Designing a minibinder against a Desulfosarcina capsid cement protein

The target is a capsid cement protein from Desulfosarcina: MQQRMDLNLVAGSALANHRLLKLSSGEAVYNTETSTDQPIGVSKLNVDVGGDVSIEPVNKPGTVEICAAGAISQDADVYAADDGKIQALPASAGTYRKIGIAMKAASGDGSIIEVLPYGYTDTTTVT

The starting design is a 64-residue minibinder: SYEEYEEEIEEVSLAELNLSDGATVEMRILWVEDDGELYALTVFEVFEGDDESYSSFLFRLEPQ

Here is the predicted structure of the unmutated complex.
């Protein structure tokens, strides 16, 4: 087993704050809407490619703040969207990665809301 | 099976955390596979008296 690594990773691309991240070749990049992506945490700062990004792990206790890709109702389940954002369950047919529950409403794309992570290894299929 | 990995992860993590007597912990692991590598994103929720905190580790696992 490799020795412990901190939750600071090299940014594989330019990253904004409050975004879901996934591993890509040992670096952090934006999580996407693709349901096979597994987010690991949320960025805590803006960072250029090659910089060190500090990450709040998705499986930590408590809430995290994540940028929404659109309107989300308070108490709604939220799902992975592109660019490391979150969204309400889309109406379009597809399989979506669950992230958690919105602790407050998001008014639209760019709103930063408090999310309680849960079910982030599950997906929901819309038919 | 991840059970053997979990035991080793807990042992290494607890040694690094160097917790005081009387502290208790709860361990949560998120397993992630990327580019043929297996990672364990491990979070320990730590309880010491009335205090709660957490510590986190990202392990890259080698084949057994």
């Amino acid at each position: 087993m490799q020795q412990r690594m901190d939750l600071n990773l090299v940014a594989g691309s330019a990253l904004a704050n409050h975004r879901l991240l996934k591993l890509s070749s040992g670096e952090a990049v934006y999580n996407t809407e693709t349901s096979t992506d597994q987010p690991i945490g949320v960025s805590k700062l803006n960072v250029d490619v090659g910089g060190d990004v500090s990450i709040e792990p998705v499986n930590k206790p408590g809430t995290v703040e994540i940028c929404a890709a659109g309107a989300i109702s308070q108490d709604a389940d939220v799902y992975a969207a592109d660019d490391g954002k979150i969204q309400a369950l889309p109406a379009s047919a597809g399989t979506y990665r669950k992230i958690g529950i919105a602790m407050k409403a998001a008014s639209g794309d760019g709103s930063i809301i408090e999310v309680l992570p849960y079910g982030y290894t599950d997906t929901t299929t819309v038919t | 099976s991840y059970e053997e990995y979990e035991e080793e992860i807990e042992e290494v993590s607890l040694a690094e955390l160097n917790l005081s007597d009387g502290a208790t912990v709860e361990m949560r692991i998120l397993w992630v596979e990327d580019d043929g590598e297996l990672y364990a994103l491990t979070v320990f929720e730590v309880f010491e008296g009335d205090d709660e905190s957490y510590s986190s580790f990202l392990f890259r696992l080698e084949p057994q």

All structures here are predicted, and the binding outcomes are computed from them rather than measured.

Round 1 changes serine 56 to isoleucine, on the binder's third strand, and the predicted hold on the target tightens. Ser56 touches only the target's Leu7, whereas Ile56 also reaches Asp6 and Pro57. A few contacts elsewhere come and go, but the likely explanation is that a larger side chain better fills the space between Leu7 and Pro57. This design becomes the reference, the best so far, on which new substitutions are made and against which they are judged.

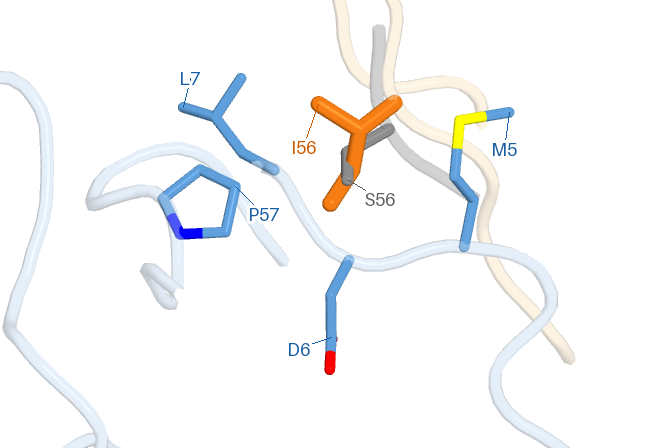
Serine 56 to isoleucine beside target Met5, Asp6, Leu7 and Pro57, with the old side chain gray, the new one orange and target residues blue. Dashes in these pictures mark polar contacts in a single prediction; some don't hold up in repeat predictions, and the text doesn't count them.

Round 2 pairs arginine 28 to glutamine with isoleucine 56 to glutamate, and predicted affinity falls below the reference. On the binder's first strand, Arg28 makes a backbone hydrogen bond to target Asn59 and rests against Pro61, while Gln28 only grazes the target. Glu56 gains a hydrogen bond to the backbone of target Leu7, but brings its negative charge close to Asp6. Either the lost contacts or the repulsion could be responsible. Neither substitution is kept.

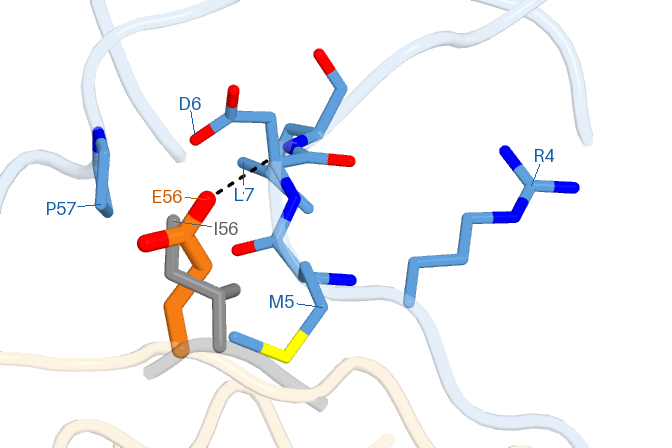
Isoleucine 56 to glutamate, with target Asp6, Leu7 and Pro57.

Introduce tyrosine 54 to phenylalanine and serine 55 to alanine, as round 3 does, and what you get is an improvement in predicted binding. Both remove a hydroxyl from the third strand. Phe54 stays against the target's Lys60 and Pro61 but gives up Gln3, and Ala55 loses serine's faint touch on target Arg4. Elsewhere, binder Leu30 and Val32 pick up target Asn59 and Leu23, respectively. These small shifts do not clearly explain the gain. Both substitutions enter the reference.

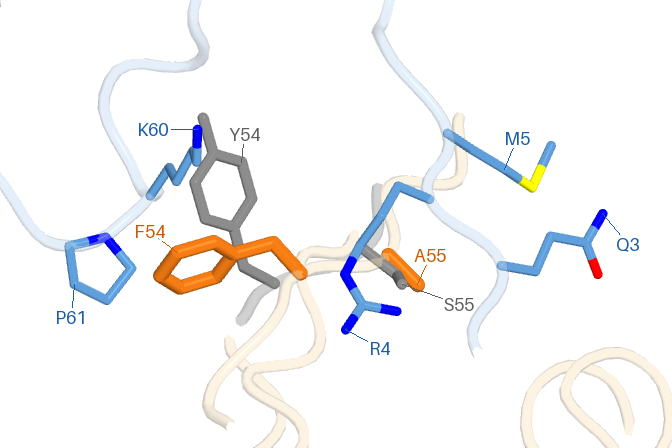
Tyrosine 54 to phenylalanine and serine 55 to alanine, with target Gln3, Arg4, Lys60 and Pro61.

With valine 43 to serine and phenylalanine 54 to tyrosine in round 4, the binder's modelled hold loosens sharply. Val43, on the second strand, lies against the target's Pro57, Asn59 and Lys60. Ser43 retains only Asn59, hydrogen bonding to its backbone. Tyr54 adds contacts along the target's first four residues, yet the pair still loses. The missing nonpolar bulk at 43 is a plausible cause, though that change is not tested alone. The reference stands.

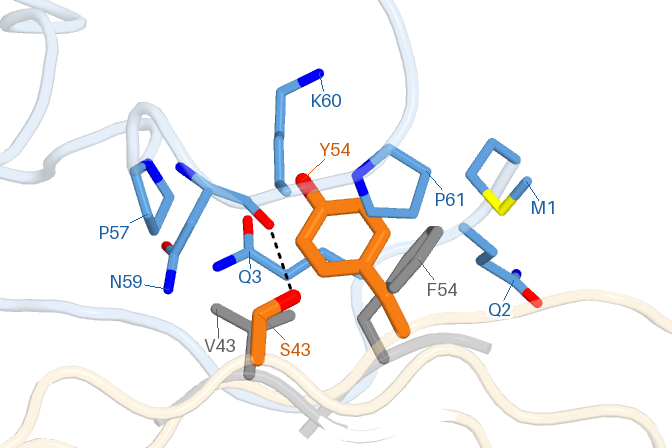
Valine 43 to serine and phenylalanine 54 to tyrosine, with target Met1 to Gln3, Pro57 and Asn59 to Pro61.

The round 5 variant carries glutamate 52 to arginine and isoleucine 56 to glutamine, and its computed affinity rises above the reference. Glu52, on the third strand, has no lasting partner, but Arg52 meets the target's Met1. Ile56 by now touches only target Pro57. Gln56 contacts both Leu7 and Pro57, and hydrogen bonds to target Gln3 and the backbone of Met5 and Asp6. A neutral amide seems well suited here, since it can bond to exposed backbone without repelling Asp6. The credit cannot be divided, and both substitutions are carried forward.

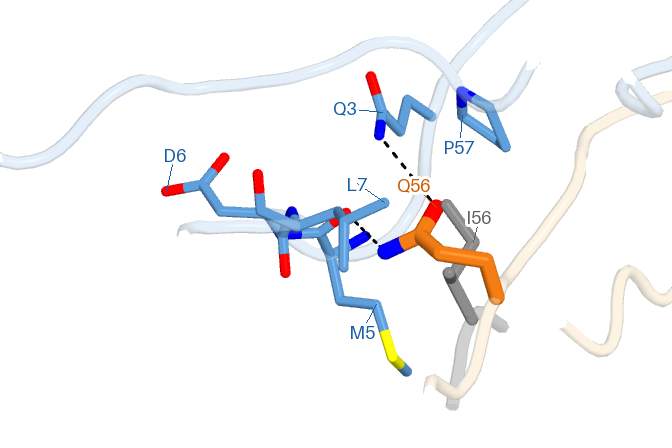
Isoleucine 56 to glutamine, with target Gln3, Met5, Asp6, Leu7 and Pro57.

Round 6 introduces phenylalanine 54 to tyrosine alone, and there is no real shift in predicted binding. In this background either ring sits among the target's Met1, Gln2, Gln3, Pro57, Lys60 and Pro61, and either residue pairs its backbone with those of Gln2 and Arg4. The ring and main chain appear to do the work, with little for a hydroxyl to add. The reference keeps Phe54.

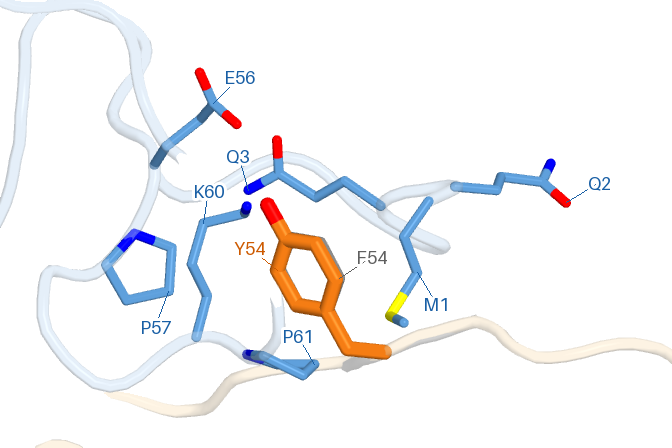
Phenylalanine 54 to tyrosine, with target Met1 to Gln3, Pro57, Lys60 and Pro61.

In round 7, with arginine 52 to leucine and serine 53 to histidine, the predicted grip becomes much weaker. Binder Arg52 touches target Met1, while Ser53 lies against target Gln2 and Arg4 and hydrogen bonds to the latter. Neither replacement keeps a stable contact, and the salt bridge from binder Glu48 to target Arg4 also disappears. This suggests that the contacts holding the target's N-terminus depend on one another. Both substitutions are dropped.

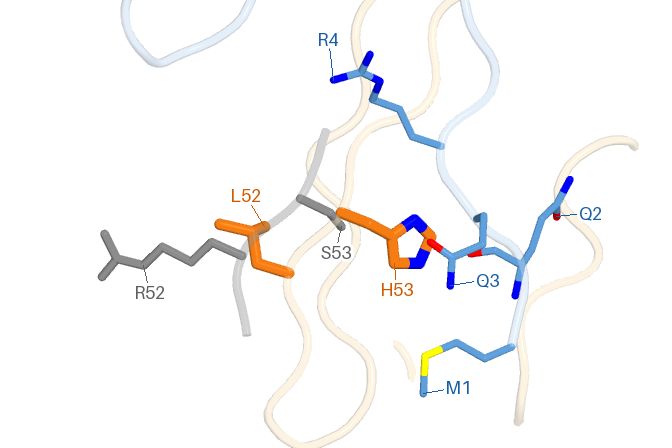
Arginine 52 to leucine and serine 53 to histidine, with target Met1, Gln2, Gln3 and Arg4.

Round 8 makes arginine 28 to methionine and valine 46 to tyrosine, and expected affinity drops far below the reference. Arg28 hydrogen bonds to the backbone of target Asn59 and Lys60. Met28 still reaches Pro61 and bonds to Asn59 through its own backbone, but its side chain has no hydrogen bond donor. On the second strand, Tyr46 touches target Arg4 just as valine does. Several other contacts rearrange, so the loss may reflect the missing arginine, the bulkier ring or both. The reference is unchanged.

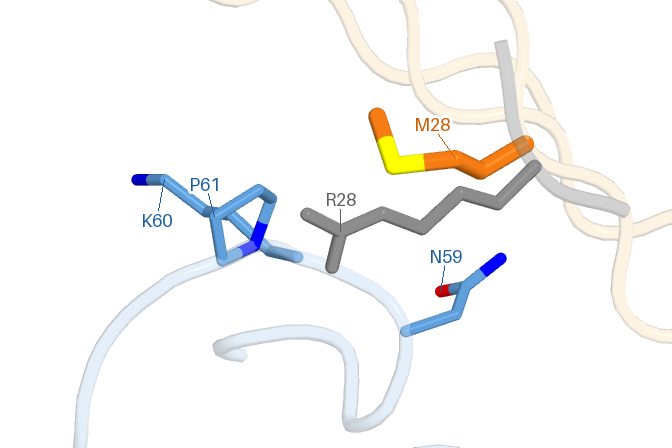
Arginine 28 to methionine, with target Asn59, Lys60 and Pro61.

Combine phenylalanine 54 to tyrosine with glutamine 56 to alanine in round 9, and the result is a decline in predicted binding. Tyr54 preserves the ring's contacts and adds a hydrogen bond to target Gln3. Ala56 still touches target Leu7 and Pro57 but cannot make glutamine's hydrogen bonds. Since tyrosine alone makes little difference in round 6, those lost bonds are the likelier cause. The pair is set aside.

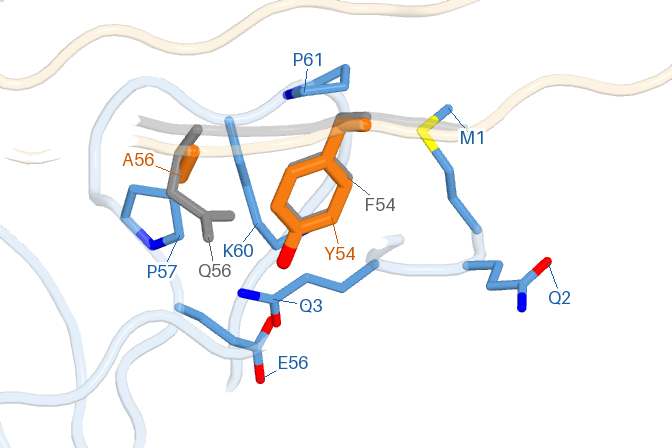
Phenylalanine 54 to tyrosine and glutamine 56 to alanine, with target Gln3, Pro57, Lys60 and Pro61.

With arginine 52 to lysine and alanine 55 to leucine in round 10, the computed hold loosens greatly. Lys52 keeps the positive charge but loses target Met1. Ala55, which in the current reference nestles against target Arg4 and Met5, gives way to a leucine with no consistent partner. Binder Gln56 also loses its bond to the backbone of target Asp6. Leucine may be too large for this close approach, although the lysine could contribute too. Neither is retained.

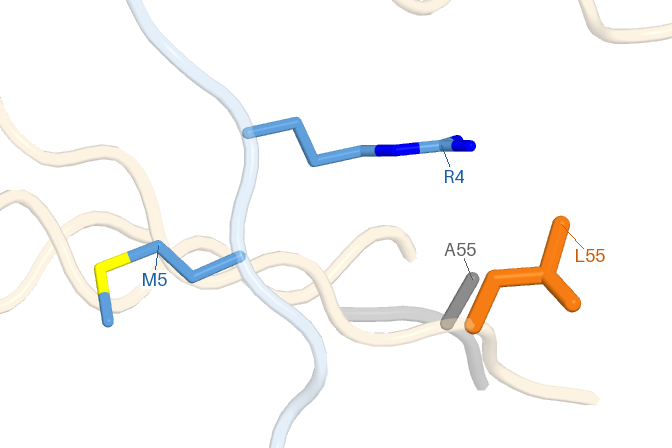
Alanine 55 to leucine, with target Arg4 and Met5.

Round 11 tests arginine 28 to isoleucine alone, and predicted affinity decreases relative to the reference. Ile28 bonds to target Asn59 through its backbone, but lacks arginine's hydrogen bonds to the Asn59 and Lys60 backbone and its contact with Pro61. With nothing else changing, this loop of the target appears to reward arginine's reach and hydrogen bond donors. That also fits the losing pairs containing glutamine and methionine here. Arg28 stays.

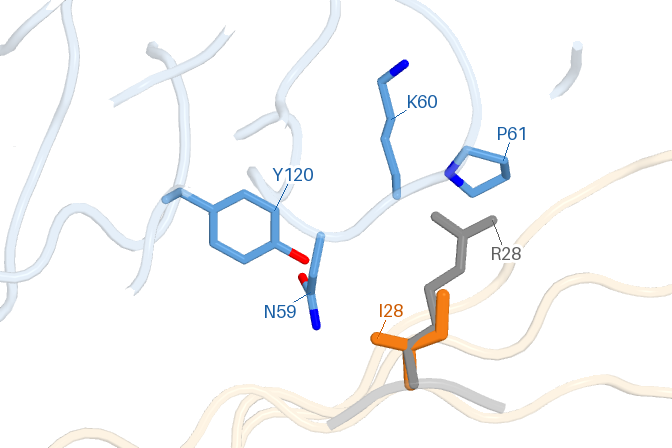
Arginine 28 to isoleucine, with target Asn59, Lys60, Pro61 and Tyr120.

Round 12 introduces glutamate 4 to proline and glutamate 48 to aspartate, and what follows is a steep decline in modelled binding. Binder position 4, in the first helix, has no persistent target contact either way, although proline could disturb the helix. Glu48, on the second strand, forms a salt bridge with target Arg4 that Asp48 does not. Aspartate has the same charge but is one carbon shorter, so reach may be the problem. Both substitutions are discarded.

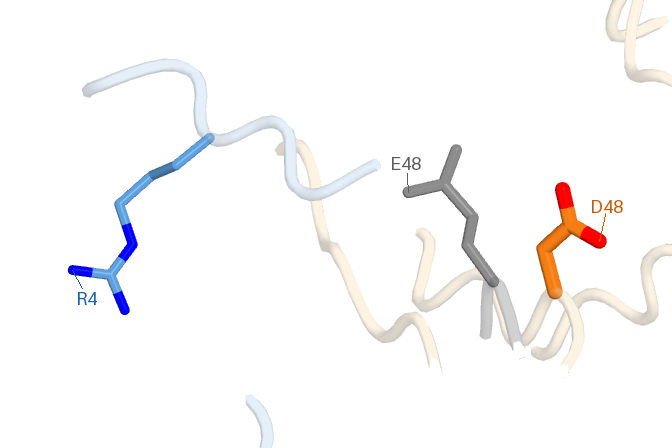
Glutamate 48 to aspartate, with target Arg4.

With only alanine 55 to leucine in round 13, the predicted hold is far looser. Leu55 touches target Met5 but no longer Arg4, which also loses its salt bridge to binder Glu48 and its hydrogen bond to binder Ser53. Binder Glu45 parts from target Pro61 as well. Leucine is therefore enough to cause a large loss without the lysine of round 10, probably by crowding Arg4 away from its partners. The reference keeps Ala55.

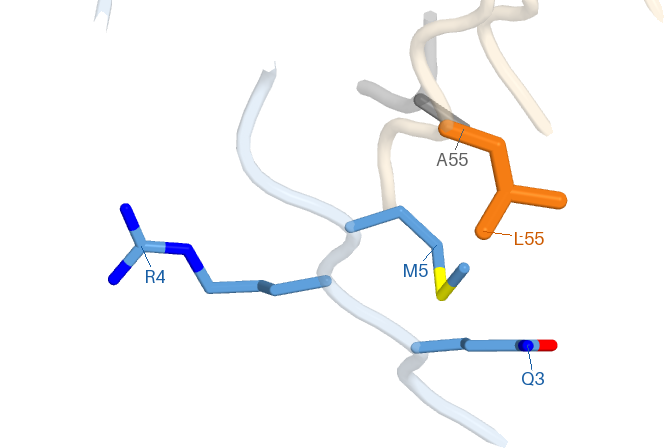
Alanine 55 to leucine, with target Gln3, Arg4 and Met5.

The round 14 variant has leucine 19 to lysine and serine 53 to threonine, and its computed affinity is much lower than that of the reference. Leu19, in a binder loop, only brushes target Arg4, and Lys19 makes no lasting contact. Thr53 loses serine's contacts with target Gln2 and Arg4. The binder's Glu48 salt bridge goes too, as do Phe54's contact with target Met1 and its backbone bond to Gen2's main chain partner, Gln2. Even one extra methyl at 53 may fit poorly, though a lysine near Arg4 could also be unfavorable. Neither change is adopted.

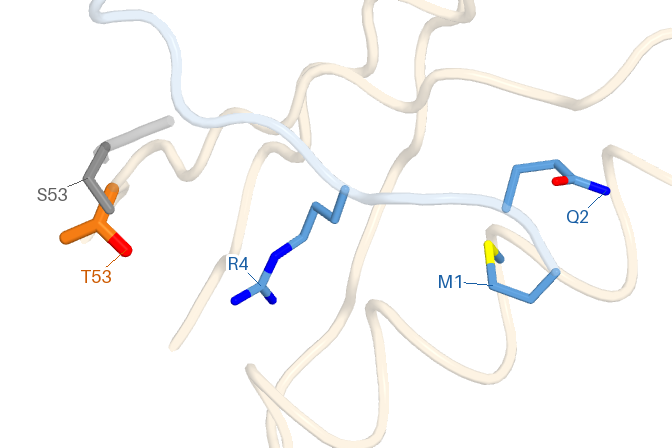
Serine 53 to threonine, with target Met1, Gln2 and Arg4.

Make leucine 41 to tryptophan and serine 53 to aspartate in round 15, and you get a large fall in predicted binding. Leu41, on the second strand, sits against target Ile40, Pro57 and Asn59. Trp41 keeps Ile40 and the backbone bond to Asn59, but otherwise leans on Leu7 and Leu9. Asp53 finds no stable partner, despite a charge that might attract target Arg4. That arginine now pairs with binder Glu16 instead of Glu48. Either rearrangement could account for the loss, and the reference stands.

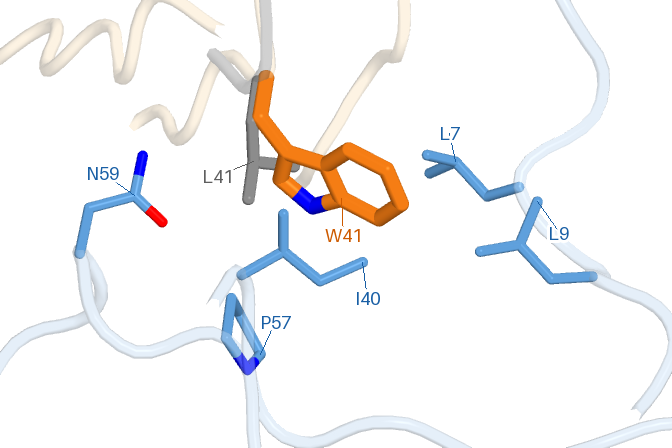
Leucine 41 to tryptophan, with target Leu7, Leu9, Ile40, Pro57 and Asn59.

With glutamate 48 to asparagine in round 16, the modelled hold weakens drastically. The shorter, neutral side chain cannot form the salt bridge to target Arg4, and the binder shifts on the target. Binder Ser53 lets go of target Gln2 and Arg4, and Arg4 now lies against binder Phe57. Together with the aspartate result, this suggests that Glu48 needs both its charge and its length to keep Arg4 in place. The substitution is not kept.

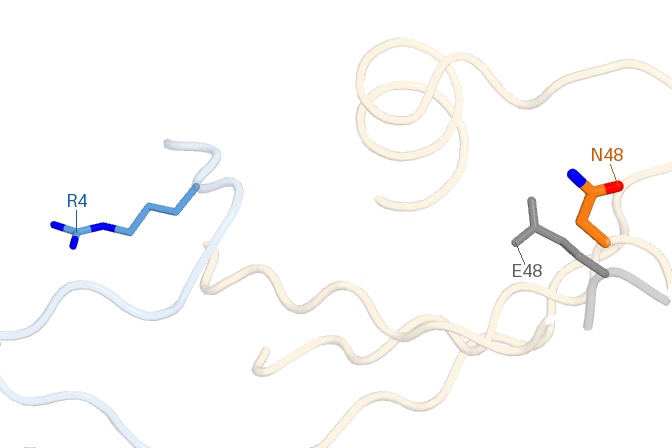
Glutamate 48 to asparagine, with target Arg4.

The best design overall is the one from round 5, which is predicted to bind far better than the start and has a confidently modelled interface. Its net changes are glutamate 52 to arginine, tyrosine 54 to phenylalanine, serine 55 to alanine and serine 56 to glutamine.

Its sequence is: SYEEYEEEIEEVSLAELNLSDGATVEMRILWVEDDGELYALTVFEVFEGDDRSFAQFLFRLEPQ

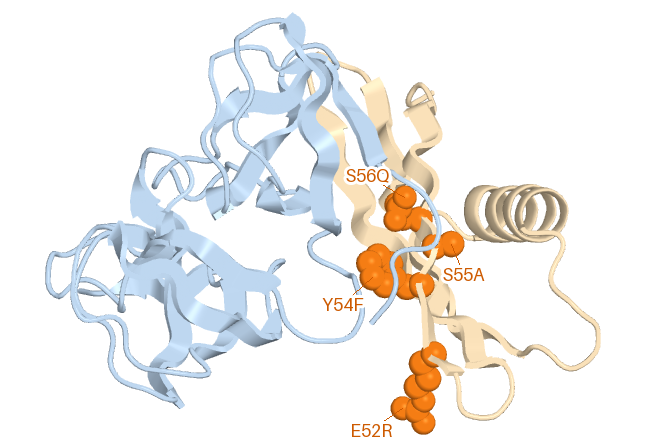
The final complex, with the target pale blue, the binder pale orange and the side chains that differ from the start as orange spheres.

The predictions favor a binder whose third strand runs along the target's N-terminus and whose side chains hold target Arg4 closely. On the binder, that means glutamate at 48 for the salt bridge, a small hydrogen bonding serine at 53 and a compact alanine at 55. Position 54 takes either phenylalanine or tyrosine, and 56 favors a long, neutral side chain, with glutamine adding hydrogen bonds. Arginine at 52 reaches target Met1, though the evidence at 52 and 53 comes only from paired substitutions.

Against the target's Pro57 to Pro61 stretch, the predictions favor arginine at binder position 28 and, less certainly, moderate nonpolar side chains such as Leu41 and Val43. Binder Leu30, Val32, Asp34 and Tyr39 extend the interface but are untested. The clearest things to avoid are bulk at 55, loss of the glutamate at 48 and replacement of the arginine at 28. Paired results also caution against larger residues at 53, tryptophan at 41, serine at 43 and a negative charge at 56, next to the target's Asp6.